# Shaping an antibody against bacterial acylphosphatase

A tryptophan on a helix, with an aspartate beside it and arginines just beyond, is the landmark of this site on bacterial acylphosphatase. The binder is an antibody Fv that spans this helical surface and a neighbouring strand.

Target sequence: MDDGAASGSRARVRAVVRGRVQGVGYRWSARIAAERLALGGFATNRPDGSVLVEAEGPPADVDALLDWLRRGPPGALVTAVDAESVPPDGDTVFRII

Starting Fv: VH: QVQLVQSGAEVKKPGSSVKVSCKASGGTSKISIISWVRQAPGQGLEWMGWIWPIFDQINYAQKFQGRVIITADESSNTAYMELNSLKSEDTAVYYCAKRPHFLNQKTTTELYNALDIWGQGTMVTVSS VL: DIVLTQTPLSLPVSLGDQASISCRSSQSLLYEEENDNLHWYLQKPGQSPKLLIYKVSNRASGVPDRFSGSGSGTDFTLKISRVEAEDLGVYFCSQELGGTGYTFGAGTKLELK

Folding the sequences together gives this model.
């Protein structure tokens, strides 16, 4: 059983997803995944073809989203995900921007 | 710090079924992708399938399609693998395994899908 | 299906020897000039497999620097610069291209002469 965020607080990650990840429904699917995990944050396409994702919430749920990011939806081919912890921003909803 | 703890060894007759459990504990305890891998005595590793409980997704290796049922109970953080119509060649150690836990990384870290966390294995012996 | 072929299947060594184990894939594992899905495991007798090298050349946590991985496309190599007693066991290569299922090589048993 997860005890919530680290020390009862929230975790936030910033992840850069590379591969064939734009134009394949990646951001939409990431939003669905984040909503099932009740995470706040965002997903956005970057000009270099990558998808930037930030997600925030209980650490166990954030970690579960990281598992999803490495695979993505069926039409995607994810070749790399670089992730790092960042300070929580207070997001309670997940948006595509 | 995440551990996968499996149920104990089993002895089964041909034609019966076995159900092996795999409980995740420690660290973050929410089940993510869990794979099942078996190893017959003196043989190599065979991937059987994985389950992704949060998204209700399951993928079975073709060799086991129709005989294996992989399930999960999110409330208990436990995954299960059931193998039906057992034969003597199903005698093996059955492992659950998952990718590493990446939270609390201080610097940018590349995520990967290699199976880094393994259960202790469950010996299933099928003999008449 | 992608088949991984390991050679040799048995590798007798003396302690202190250099050891080299090959893994050949039936299909290129290269995607957009990246080789990111071939991994190496060590299984000691009576134990679960342990990850040694992920994504061709990256050592897993706690793995000594005497282990190194290399290769590209279809041909990959694991090297041990100086074999120690704790290195004995069976080595497996593995792949999971594109997040599909996993396949494993048949294993290479590193054992004393």

Numbering is sequential along each chain. Every structure, and every gain, loss or unchanged result, is a computational estimate, not a measurement. Each step is compared with the parent sequence, the best design so far.

## Step 1: heavy-chain L111→Y

Problem: What does tyrosine do in place of this CDR-H3 leucine?

Solution: It ranks far worse and is discarded. Leucine nestles against target L66, V81 and A83 while its backbone hydrogen-bonds to that of V81. The variant cannot be placed reliably, so crowding by the larger ring is only an inference.

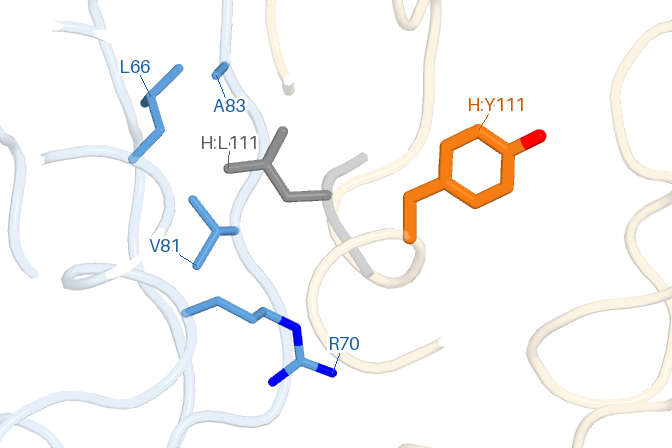
Heavy-chain L111→Y is overlaid on the parent's pose, with the old side chain gray, the new one orange, and target L66, R70, V81 and A83 blue. Dashes in these pictures mark polar contacts in a single prediction; the discussion ignores those that don't recur across predictions.

## Step 2: heavy-chain E110→R

Problem: How does reversing this CDR-H3 charge affect the design?

Solution: It is predicted to improve binding, and R110 enters the parent sequence. Glutamate sits near the similarly negative target D82, whereas arginine forms a salt bridge with it and touches target A80. Turning repulsion into attraction apparently outweighs the nearby positive charge of target R18.

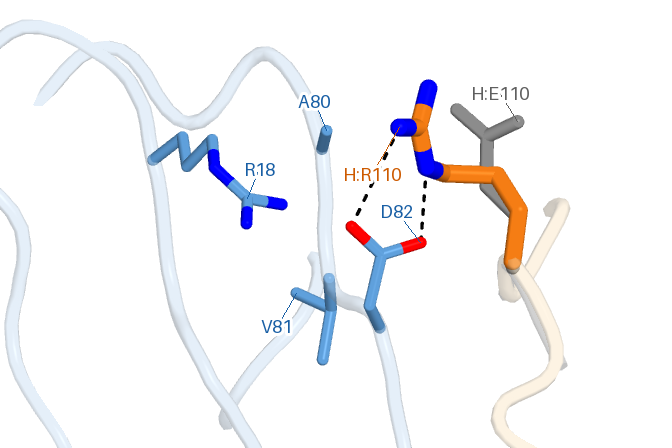
Heavy-chain E110→R is shown with target R18, A80, V81 and D82.

## Step 3: heavy-chain F102→Y, L111→Y and N113→Q

Problem: How do these CDR-H3 replacements fare together?

Solution: The modelled interface deteriorates sharply, and none is kept. Y102 retains the backbone hydrogen bond to target D63. Y111 gains a hydrogen bond to target D67 but loses contact with A83, while Q113 adds a hydrogen bond to target R71. Step 1 makes Y111 the likeliest cause, though it is not isolated here.

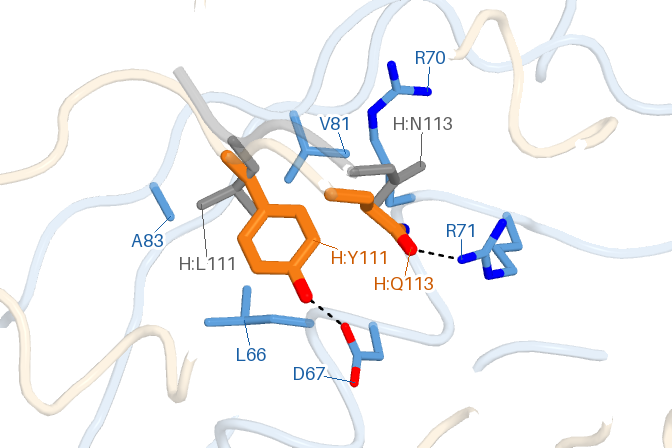
Heavy-chain L111→Y and N113→Q appear with target L66, D67, R70, R71, V81 and A83.

## Step 4: heavy-chain P53→L

Problem: What follows when leucine replaces this CDR-H2 proline?

Solution: The ranking is about the same, so proline stays. Neither residue makes lasting contact with the target, which may explain the tolerance.

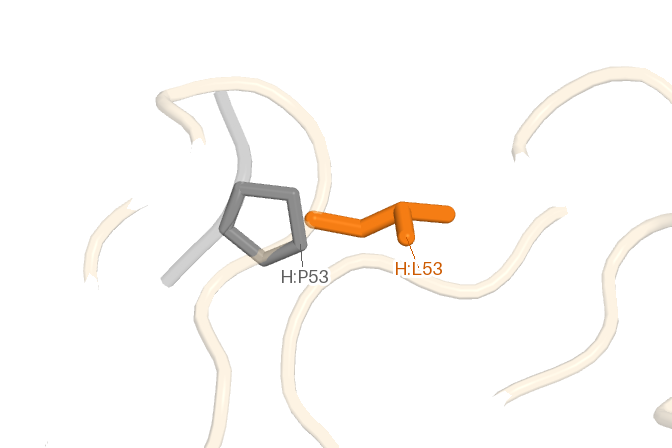
Heavy-chain P53→L is shown with no target residue close enough to draw.

## Step 5: heavy-chain I33→P

Problem: What is the effect of proline at this CDR-H1 position?

Solution: It is predicted to impair binding and is dropped. Like isoleucine, proline rests against target D67 and R71, but neighbouring heavy-chain S32 loses its hydrogen bond to D67. Proline's constrained backbone may shift the loop.

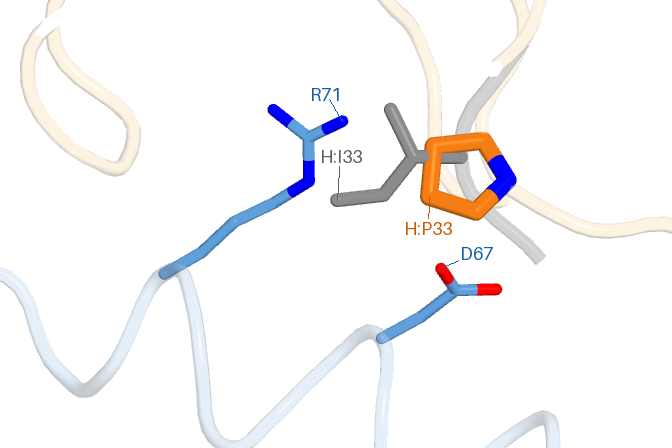
Heavy-chain I33→P sits beside target D67 and R71.

## Step 6: light-chain G98→A

Problem: How does adding a methyl group in CDR-L3 turn out?

Solution: The modelled interface is essentially unchanged, and glycine remains. Glycine only grazes target L77 and alanine holds no steady contact, so little seems to be at stake.

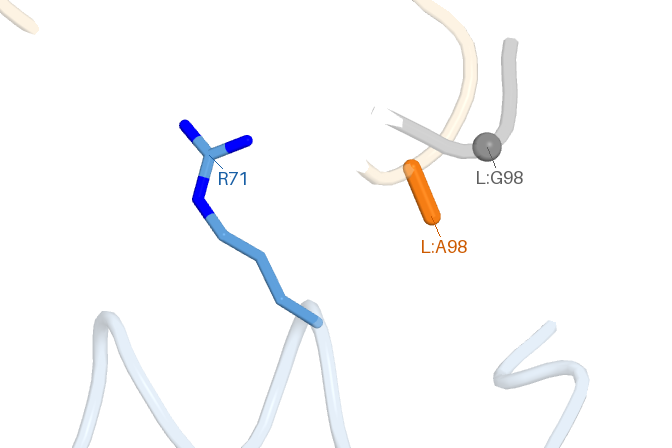
Light-chain G98→A is shown near target R71, with the old binder overlaid on the new pose.

## Step 7: heavy-chain P53→S, F102→Y and T108→I

Problem: What comes of this combination across CDR-H2 and CDR-H3?

Solution: It ranks worse, so the parent sequence stands. S53 stays clear of the target, and Y102 keeps its backbone bond to target D63 while touching L66. I108 contacts target E84 but lacks the hydroxyl with which threonine hydrogen-bonds to it. Heavy-chain L111 also loses contact with target A83. Either loss could matter, but the replacements cannot be judged separately.

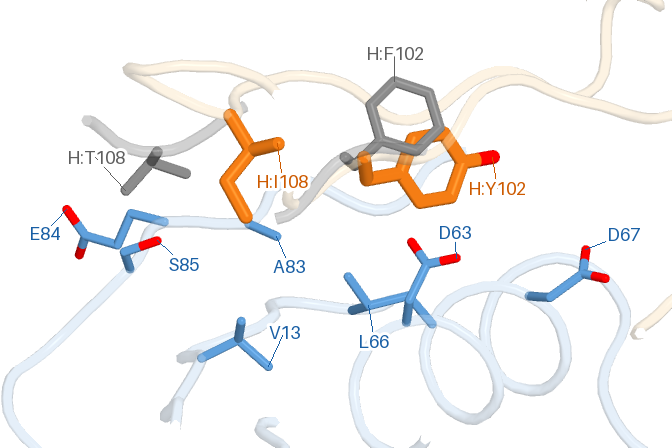
Heavy-chain T108→I and F102→Y appear with target V13, D63, L66, D67, A83, E84 and S85, the old binder overlaid on the new pose.

## Step 8: light-chain N37→D

Problem: What does a negative charge do at this CDR-L1 position?

Solution: Predicted binding hardly changes, and the replacement is not adopted. Asparagine has no steady partner, while aspartate forms a salt bridge with target R70. However, light-chain K55 now lies near that arginine, and their repulsion may offset the gain.

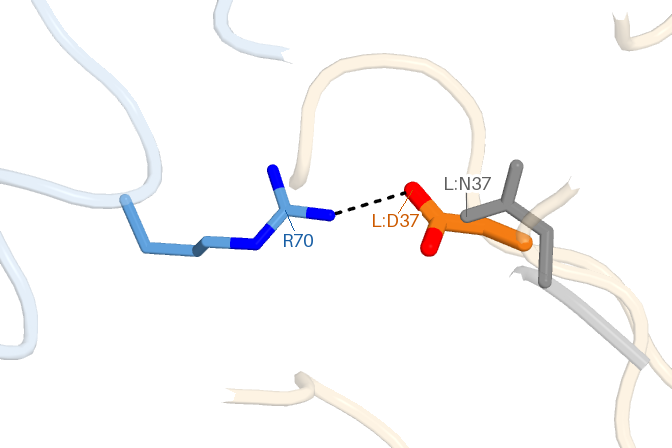
Light-chain N37→D is drawn with target R70.

## Step 9: heavy-chain N113→S

Problem: How does a smaller polar residue fare here in CDR-H3?

Solution: The modelled interface improves, and S113 is carried forward. Asparagine merely leans on target R70, whereas serine hydrogen-bonds to it. The short hydroxyl side chain probably meets the arginine at a better geometry, enough to cover the loss of heavy-chain H101's hydrogen bond to target D63.

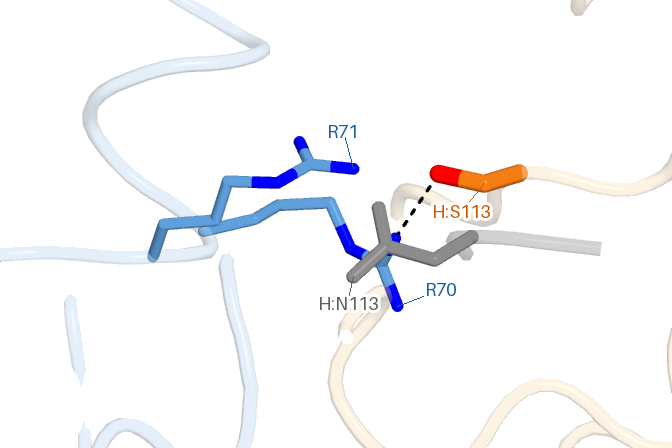
Heavy-chain N113→S appears beside target R70 and R71.

## Step 10: heavy-chain N104→K

Problem: What happens when this CDR-H3 asparagine becomes lysine?

Solution: The variant ranks worse and is set aside. The backbone of N104 hydrogen-bonds to target S85, while lysine makes no lasting contact. Since the lost bond comes from the backbone, the side chain may act through the loop's shape.

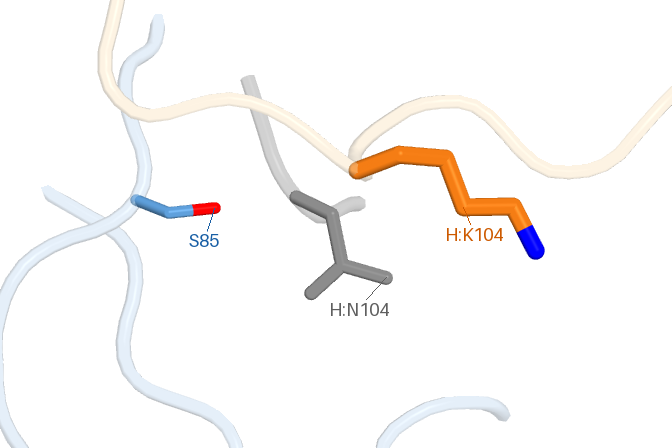
Heavy-chain N104→K is shown with target S85.

## Step 11: heavy-chain W52→Y and N104→Y, light-chain N37→S

Problem: How does the design respond to these replacements in CDR-H2, CDR-H3 and CDR-L1?

Solution: Together they are predicted to impair binding, and none is retained. Heavy-chain Y52 hydrogen-bonds to the backbone of target A64 but gives up tryptophan's contact with target W68. Heavy-chain Y104 and Q105 lose backbone bonds to target S85, and light-chain S37 lacks asparagine's faint contact with target R70. The loss at position 104 echoes step 10, although the blame cannot be assigned.

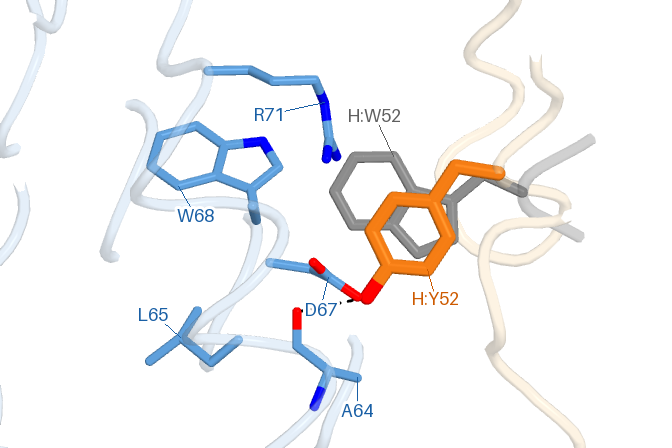
Heavy-chain W52→Y is drawn among target A64, L65, D67, W68 and R71.

## Step 12: heavy-chain H101→N

Problem: What results from exchanging this CDR-H3 histidine for asparagine?

Solution: It ranks about level, leaving histidine in place. Both residues lie against target D63. A backbone hydrogen bond to target S85 passes from heavy-chain N104 to L103, plausibly an even trade.

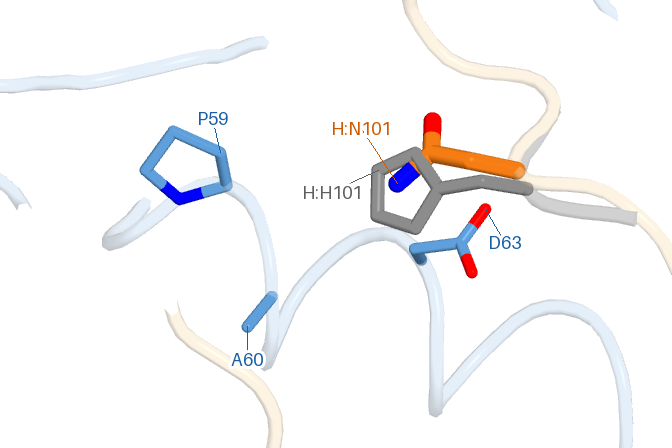
Heavy-chain H101→N appears with target P59, A60 and D63.

## Step 13: heavy-chain I33→T

Problem: How does threonine compare with isoleucine in CDR-H1?

Solution: The modelled interface deteriorates, so isoleucine stays. The smaller, more polar threonine only brushes target D67. Heavy-chain R99 and L103 also lose contacts with target D63, and heavy-chain N104 loses its bond to target S85. Isoleucine's bulk may help seat the neighbouring CDR-H3.

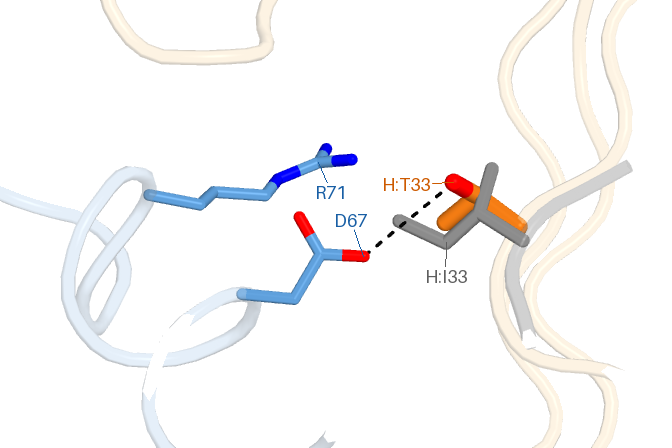
Heavy-chain I33→T is shown beside target D67 and R71.

## Step 14: heavy-chain W52→F and T109→I, light-chain N37→Y

Problem: What is the joint effect of these replacements in CDR-H2, CDR-H3 and CDR-L1?

Solution: The variant ranks better and becomes the parent sequence. Heavy-chain F52 keeps contact with target D67 and W68, trading R71 for A64. Heavy-chain I109 preserves the backbone pairing with target A83. Light-chain Y37 hydrogen-bonds to the backbone of target T79, where asparagine only skims target R70, and heavy-chain I54 gains contact with target R36. A snugger ring and tyrosine's longer reach may both help, but no replacement earns the credit alone.

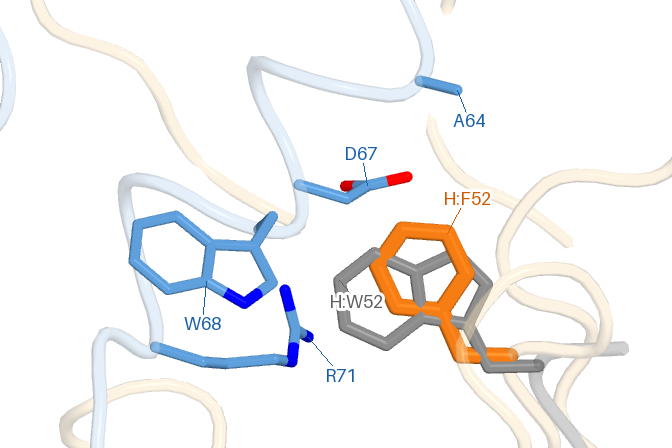
Heavy-chain W52→F sits among target A64, D67, W68 and R71.

## Step 15: light-chain E33→V

Problem: What does removing this CDR-L1 charge do?

Solution: Predicted binding stays about the same, and glutamate is kept. Neither side chain engages the target steadily. Heavy-chain S32 and H101 gain hydrogen bonds to target D67 and D63 respectively, and the contacts do not explain why these bring no benefit.

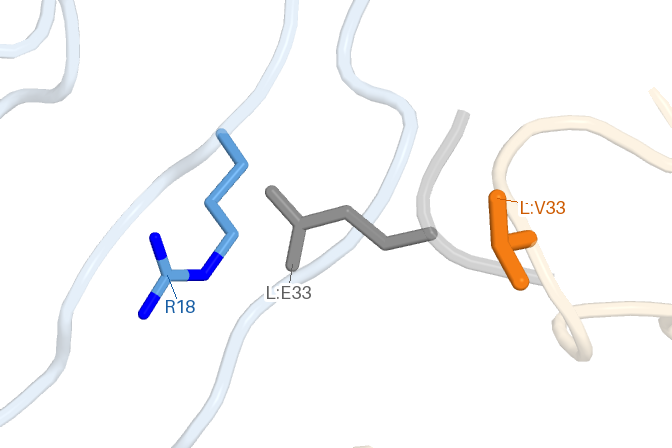
Light-chain E33→V is drawn near target R18.

## What this target wants

The best design comes from step 14. It ranks far better than the start, with a confidently predicted interface, and carries heavy-chain W52→F, T109→I, E110→R and N113→S with light-chain N37→Y.

Final Fv: VH: QVQLVQSGAEVKKPGSSVKVSCKASGGTSKISIISWVRQAPGQGLEWMGWIFPIFDQINYAQKFQGRVIITADESSNTAYMELNSLKSEDTAVYYCAKRPHFLNQKTTIRLYSALDIWGQGTMVTVSS VL: DIVLTQTPLSLPVSLGDQASISCRSSQSLLYEEENDYLHWYLQKPGQSPKLLIYKVSNRASGVPDRFSGSGSGTDFTLKISRVEAEDLGVYFCSQELGGTGYTFGAGTKLELK

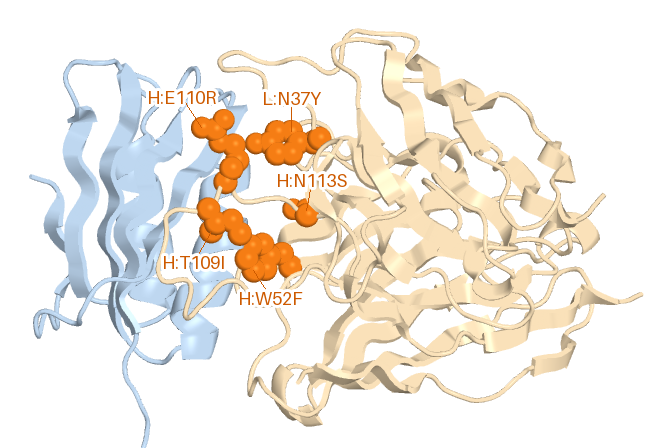
The whole final complex shows the target in pale blue and the binder in pale orange, with side chains that differ from the start as orange spheres.

The predictions favor a CDR-H3 whose backbone pairs with the target strand at V81, A83 and S85. In that heavy-chain loop, they favor leucine at 111 for the hydrophobic patch around target L66, arginine at 110 opposite target D82, serine at 113 for target R70, and asparagine at 104 beside target S85.

On the helices, they favor heavy-chain I33 against target D67, with heavy-chain K30 and R99 supplying positive charge to target D61, D63 and D67. Heavy-chain F52 against target W68 and light-chain Y37 reaching target T79 are supported only as a group with heavy-chain I109.

In the heavy chain, the predictions disfavor tyrosine at 111, an acid at 110, lysine at 104, and proline or threonine at 33. Single replacements that make no steady target contact before or after change little, and an added hydrogen bond or salt bridge does not ensure a better rank.